# Reading a nanobody interface with a DUF596 protein, substitution by substitution

The target was a DUF596 domain-containing protein from Comamonadaceae, possibly just one domain of it. The site combined helices and loops, mixing acidic side chains with hydrophobic patches.

Target sequence: MIEKMLSDAEYEMVTYYGGGRSLYALWDSWENSESQSFETRRDTFVWILERLLREGRIKLHKNGVFWNSPIDEQIETFRNGFPISERDADERCTKPGAEPAYEGVGMNVWWFLDICPAGVAWREVDGSYAIAD

Starting nanobody, numbered sequentially rather than by an antibody scheme: QVQLQESGGGLVQAGGSLRLSCAASGTIFSINYSGWYRQAPGKEREFVATINKYGKIKYADSVKGRFTISRDNAKNTVYLQMNSLKPEDTAVYYCAVVALGRRLRLYWGQGTQVTVSS

The two are predicted to dock like this:
């Protein structure tokens, strides 16, 4: 059984605020997200993404080409692409030559701007998918 | 289109204080991070302080206890209160803002000079 990371009400609130926006909005959209451990926050984000995919509310794309692999494979791509820890992310995003703004913000900006393997498209009322990023 | 306007730099004697301001204007839906960075001549730009939309603050070790970041959300303005200034604090100070509208974007200010005389 898949462990439920958010209540239905929390899920709908997060996806309401994140709807139509980049994936970063889902990462940083609930009130106490910054108080979670990195691992809990990552697992919650991946859980939200999987649920949105299975509900058909989003599709993932790279350069406008929608992903059509099984959802489990899409989710594993995101899970495997995340840093092991917040410290790992900080070390990776502060290497010489890196964008100086990433120090201090770390995973919250660096990964979603430079590393994230896909953009998101949100389902519209007419059933089409609109690319957000 | 976000524009950042910095102010408050200048010349000050060691031990003195300055307060920097960075006002964000333009089409802004939400500011997720605001921060201060600095660049001394011949060195790479380095982190000073950040504050996120939930109020979580980080400081560089070299400024902890002397510098305080704060913000006024109604004015979309971030501040850096710099106390007990040292000559090694001399640098151009840059404001950076990470804002989320439809897309996540990073904006930089033009910089303001801070010079601390011994």
């Amino acid at each position: 059984m898949i462990e439920k990371m958010l209540s239905d009400a929390e899920y709908e609130m997060v996806t309401y605020y994140g709807g139509g926006r980049s994936l970063y909005a889902l990462w940083d959209s609930w009130e106490n997200s910054e108080s979670q451990s990195f691992e809990t926050r990552r697992d919650t984000f991946v859980w939200i993404l999987e649920r949105l995919l299975r509900e058909g509310r989003i599709k993932l794309h790279k350069n406008g080409v929608f992903w059509n692999s099984p959802i489990d494979e899409q989710i594993e791509t995101f899970r495997n692409g995340f840093p092991i820890s917040e410290r790992d992310a900080d070390e990776r995003c502060t290497k010489p030559g890196a964008e100086p703004a990433y120090e201090g913000v770390g995973m919250n900006v660096w990964w979603f701007l430079d590393i994230c393997p896909a953009g998101v498209a949100w389902r519209e009322v007419d059933g089409s998918y609109a690319i957000a990023d | 289109q976000v524009q950042l306007q910095e102010s408050g730099g200048g010349l000050v004697q060691a031990g003195g204080s300055l307060r920097l301001s960075c006002a964000a204007s333009g089409t802004i839906f939400s500011i997720n991070y605001s921060g201060w960075y600095r660049q001394a001549p011949g060195k790479e730009r380095e982190f000073v302080a950040t504050i996120n939309k939930y109020g979580k603050i980080k400081y560089a070790d070299s400024v902890k206890g002397r510098f305080t970041i704060s913000r006024d959300n109604a004015k979309n303005t971030v501040y850096l209160q710099m106390n007990s200034l040292k000559p090694e604090d001399t640098a151009v100070y840059y404001c950076a803002v990470v804002a989320l509208g439809r897309r996540l974007r990073l904006y930089w200010g033009q910089g303001t000079q801070v010079t601390v005389s011994s």

All structures and outcomes were computed, with nothing measured in a lab. Each candidate was built on and compared with the best design so far, called the reference. Substitutions always refer to the binder.

## 1. N32V

The modeled complex suggested that N32V left binding essentially unchanged. In CDR1, valine kept the packing on target Tyr24 but lost asparagine's hydrogen bond to target Asp28. Binder Tyr54 picked up a bond to that aspartate, perhaps compensating. Asn32 stayed.

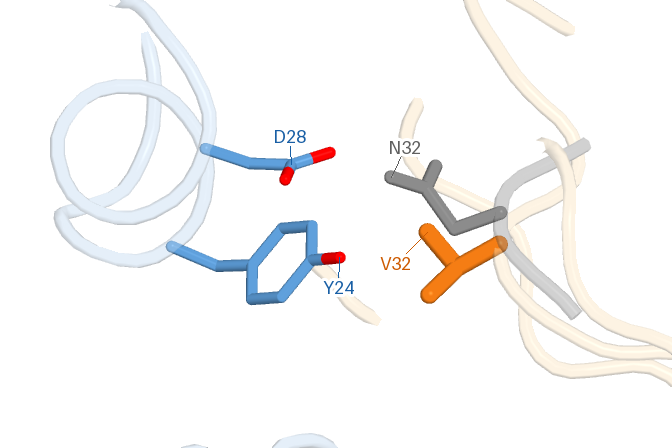
N32V near target Tyr24 and Asp28, with the old side chain gray, the new one orange and target residues blue. Dashes in these pictures mark polar contacts in a single prediction; the text goes by what most predictions agree on, which may be fewer bonds.

## 2. Y33R/G101Y/R102I

With Y33R/G101Y/R102I, predicted binding deteriorated sharply. In the reference, CDR1's Tyr33 lay against target Val105, Asn108 and Val109, while CDR3's Gly101 and Arg102 made backbone hydrogen bonds to target Arg21 and Ser22, respectively. The candidate could not be placed reliably, leaving no new contacts to interpret, and was dropped.

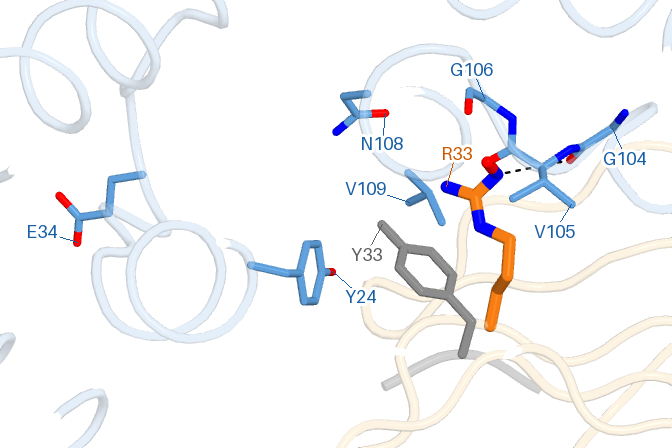
Y33R with target Val105, Asn108 and Val109.

## 3. L104V

Modeling L104V suggested poorer binding. Like leucine, valine in this CDR3 position touched target Tyr24 and Leu113, but binder Arg102 lost its backbone bond to target Ser22. The shorter, beta-branched side chain may have changed how the loop sat. Leu104 was retained.

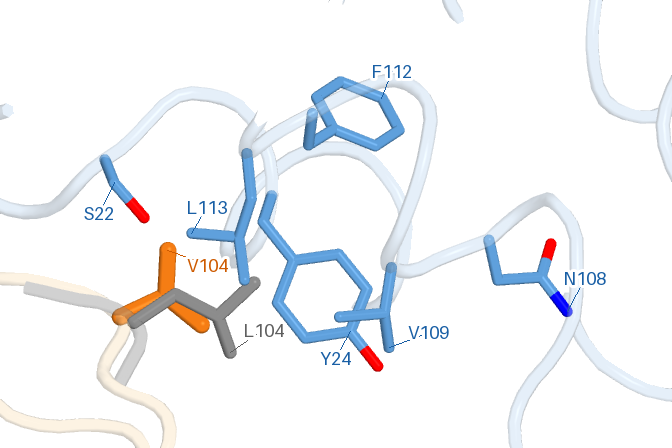
L104V beside target Tyr24, Phe112 and Leu113.

## 4. R103V

If R103V was applied, binding was expected to stay flat. Arginine in CDR3 had rested against target Asp133 without a salt bridge, so its charge probably mattered little. Valine kept that contact and added target Ser22, but the reference stood.

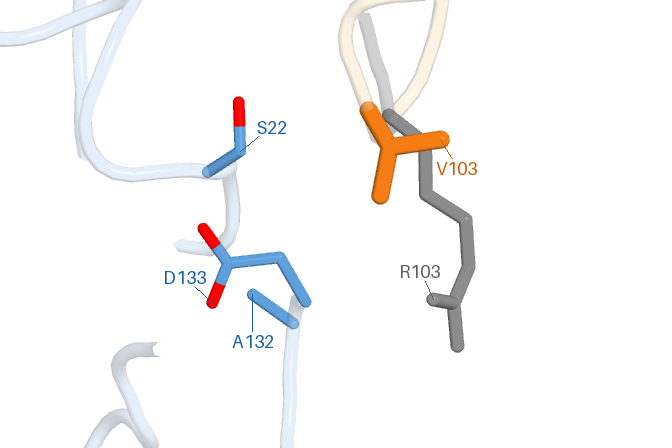
R103V with target Ser22, Ala132 and Asp133.

## 5. S30I

The predicted binding outlook for S30I was positive. Ser30 in CDR1 had no lasting target contact, and isoleucine only grazed target Arg21, while binder Tyr54 gained a hydrogen bond to target Asp28. Such small changes did not fully explain the gain. This became the reference.

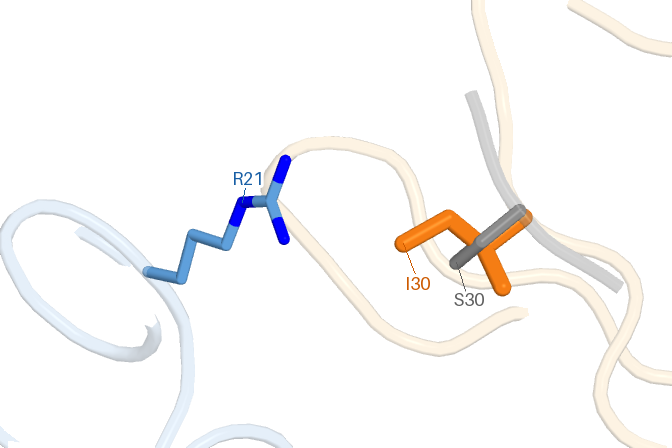
S30I near target Arg21.

## 6. I30V/Y33W/L100V

Predicted binding under I30V/Y33W/L100V was severely impaired. Both valines fell out of contact, giving up target Arg21 from position 30 and target Tyr24 and Ala25 from position 100 in CDR3. Tryptophan kept target Val105 but lost tyrosine's contacts with Asn108 and Val109. With losses at every changed position, none could be singled out, and all were discarded.

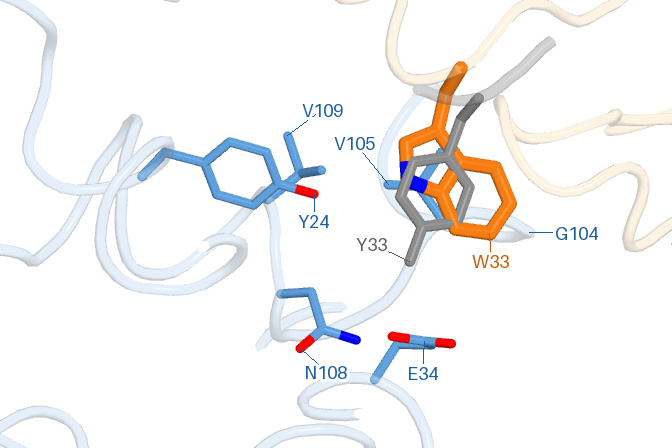
Y33W with target Val105, Asn108 and Val109.

## 7. R103I

The model suggested that R103I made no real difference to binding. Like valine earlier, isoleucine added target Ser22 to arginine's contact with target Asp133, and binder Arg102 gained a bond to the backbone of target Ala132. Extra contacts here apparently bought little, and the reference stayed.

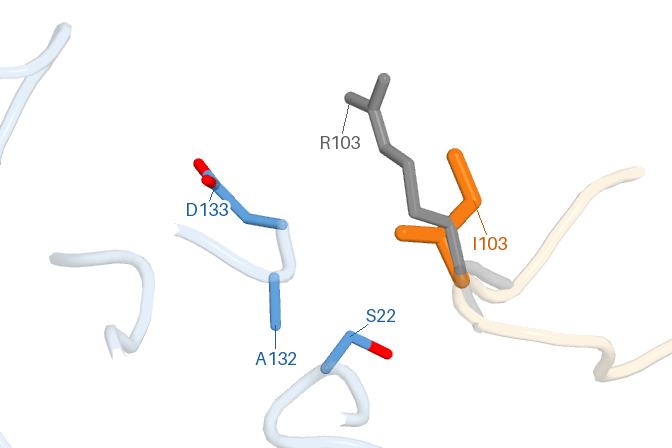
R103I with target Ser22, Ala132 and Asp133.

## 8. I30T/N52L/L106V

With I30T/N52L/L106V, computed binding fell far below the reference. Threonine lost the touch on target Arg21. In CDR2, leucine could not replace asparagine's hydrogen bond to target Glu34 and merely brushed target Val105. In CDR3, the shorter Val106 kept target Ala101 but lost Glu99. These losses probably added up, and the set was rejected.

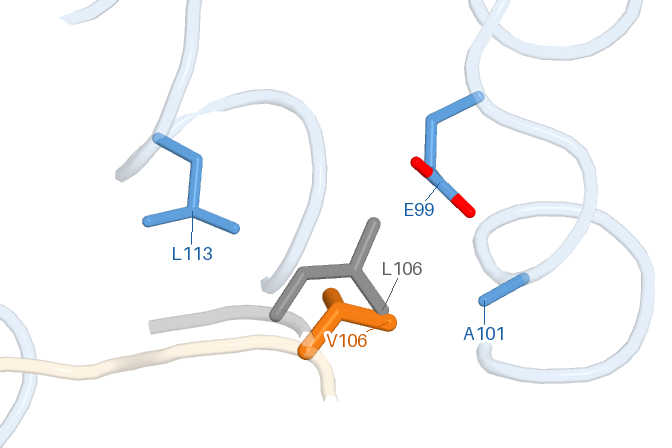
L106V near target Glu99, Ala101 and Leu113.

## 9. G101A/R103K/L104S

Modeling G101A/R103K/L104S pointed to much poorer binding, and no trustworthy arrangement emerged. In the reference, Gly101 skimmed target Arg21, Arg103 met target Asp133, and Leu104 lay against target Tyr24, Val109 and Leu113. A small polar serine seemed ill suited to that hydrophobic patch, though its effect was not isolated. Nothing was kept.

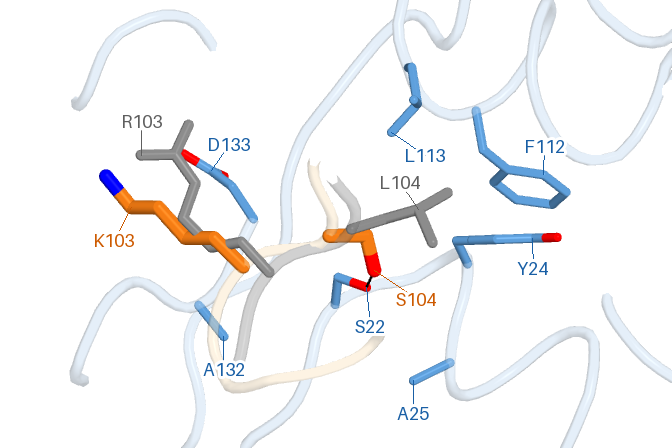
L104S and R103K with target Tyr24, Leu113 and Asp133.

## 10. Y54R/R103G

If Y54R/R103G was applied, binding was expected to rise. Tyr54 in CDR2 had touched target Asp28 and Glu34, hydrogen-bonding to the former. Arginine formed salt bridges with both and bonded to the Asp28 backbone, although it also approached the like-charged target Arg41. Gly103 made only faint contact with target Ser22 and Asp133.

Charge pairing was a plausible explanation, but glycine might also have relaxed CDR3. Both substitutions entered the reference.

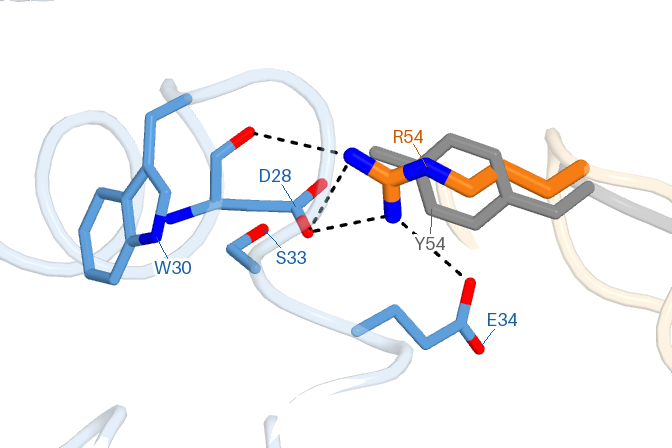
Y54R with target Asp28, Ser33 and Glu34.

## 11. I28D/Y33D/S34M

For I28D/Y33D/S34M, the computed binding outlook was favorable. All sat in CDR1, where positions 28 and 34 made no consistent target contact before or after. Asp33 kept target Val105 but gave up tyrosine's Val109 packing and Asn108 hydrogen bond.

Elsewhere, binder Asn32 gained a hydrogen bond to target Tyr24, binder Val98 reached target Val105, and binder Arg54 no longer sat close to target Arg41. The interface may have settled differently, though no single substitution could be credited. All were carried forward.

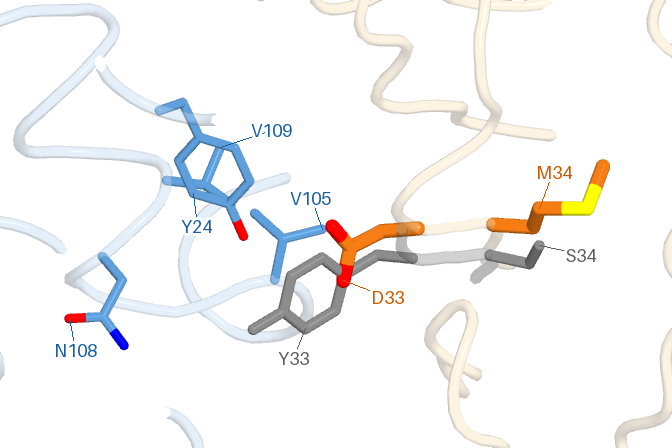
Y33D and S34M with target Tyr24, Val105 and Val109.

## 12. L104V

Binding under L104V was predicted to be badly impaired on this reference. Leucine spanned target Tyr24, Val109 and Leu113, whereas valine missed Val109. With the binder's Tyr33 gone, leucine's reach toward that residue may have mattered more than before. Leu104 stayed.

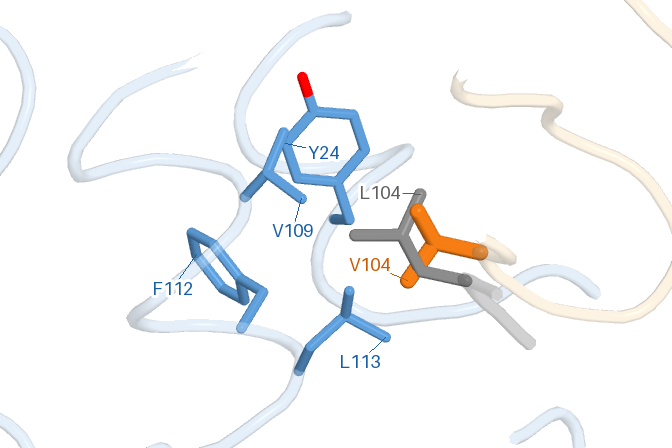
L104V with target Tyr24, Val109 and Leu113.

## 13. N32K/L100F

The modeled complex suggested that N32K/L100F greatly loosened binding. Lysine traded asparagine's hydrogen bond to target Tyr24 for a salt bridge with target Asp28. Phenylalanine extended leucine's contact with target Ala25 to Arg21 and Tyr24.

However, binder Lys53 lost its own salt bridge to target Asp28, and binder Arg54 lost its backbone bond there. The larger side chains may have displaced better interactions, and neither was kept.

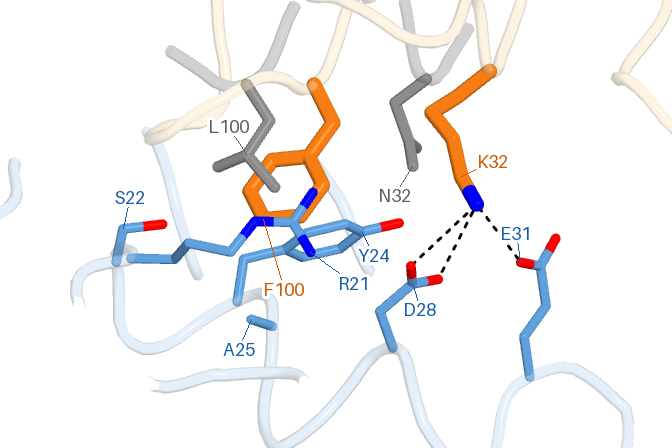
L100F and N32K with target Tyr24, Ala25 and Asp28.

## 14. G103Y/L106I

With G103Y/L106I, predicted binding declined. Tyrosine rested on target Asp133, which glycine had only skimmed. Isoleucine kept leucine's contacts with target Glu99 and Ala101 and added Tyr102, Val109 and Leu113, while binder Arg54 stopped packing against target Glu34. The mostly richer contacts did not explain the decline. The reference was unchanged.

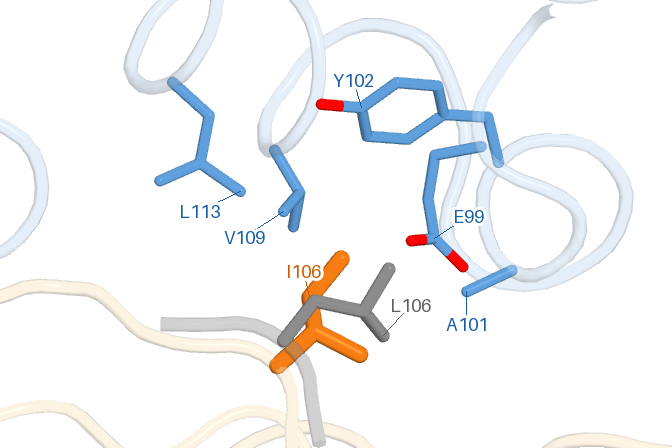
L106I with target Glu99, Ala101, Tyr102, Val109 and Leu113.

## 15. I30T/R54Y

Modeling I30T/R54Y suggested far weaker binding. Threonine again lost touch with target Arg21. Tyrosine still lay against target Glu34 but gave up both salt bridges and the bond to target Asp28's backbone. That supported a role for positive charge here, although position 30 changed too. Both were rejected.

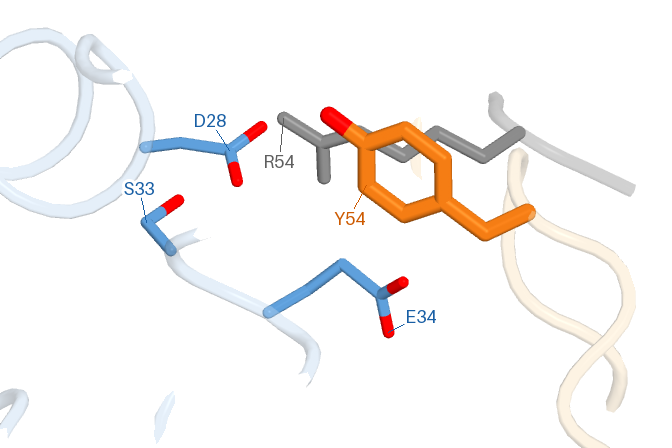
R54Y with target Asp28, Ser33 and Glu34.

## The final design

Candidate 11 was the overall best, carrying I28D/S30I/Y33D/S34M/Y54R/R103G. Its interface was confidently modeled, and its predicted binding was far better than the starting nanobody's.

Final sequence: QVQLQESGGGLVQAGGSLRLSCAASGTDFIINDMGWYRQAPGKEREFVATINKRGKIKYADSVKGRFTISRDNAKNTVYLQMNSLKPEDTAVYYCAVVALGRGLRLYWGQGTQVTVSS

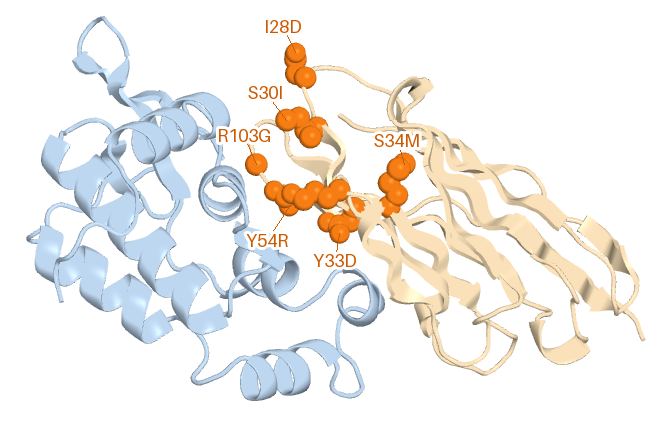
The final complex, with the target pale blue, the binder pale orange and side chains differing from the start as orange spheres.

## What this target wants from a binder

The predictions favored positive charge in CDR2, with binder Lys53 and Arg54 facing target Asp28, and Arg54 and the polar Asn52 engaging target Glu34. They also favored hydrophobic CDR3 side chains: above all leucine at 104 against target Tyr24, Val109 and Leu113, supported by binder Val98, Leu100 and Leu106. Framework residues Tyr37, Arg45, Phe47 and Trp108, with CDR2's Thr50, covered the target stretch from Glu99 to Gly104, though none was varied.

Isoleucine was preferred over serine at binder position 30, position 33 did not need an aromatic ring, and position 103 tolerated several side chains. The predictions argued against shortening Leu104 and, less conclusively, against removing Arg54's charge or enlarging positions 32 and 100 together. Added contacts alone were a poor guide to predicted binding.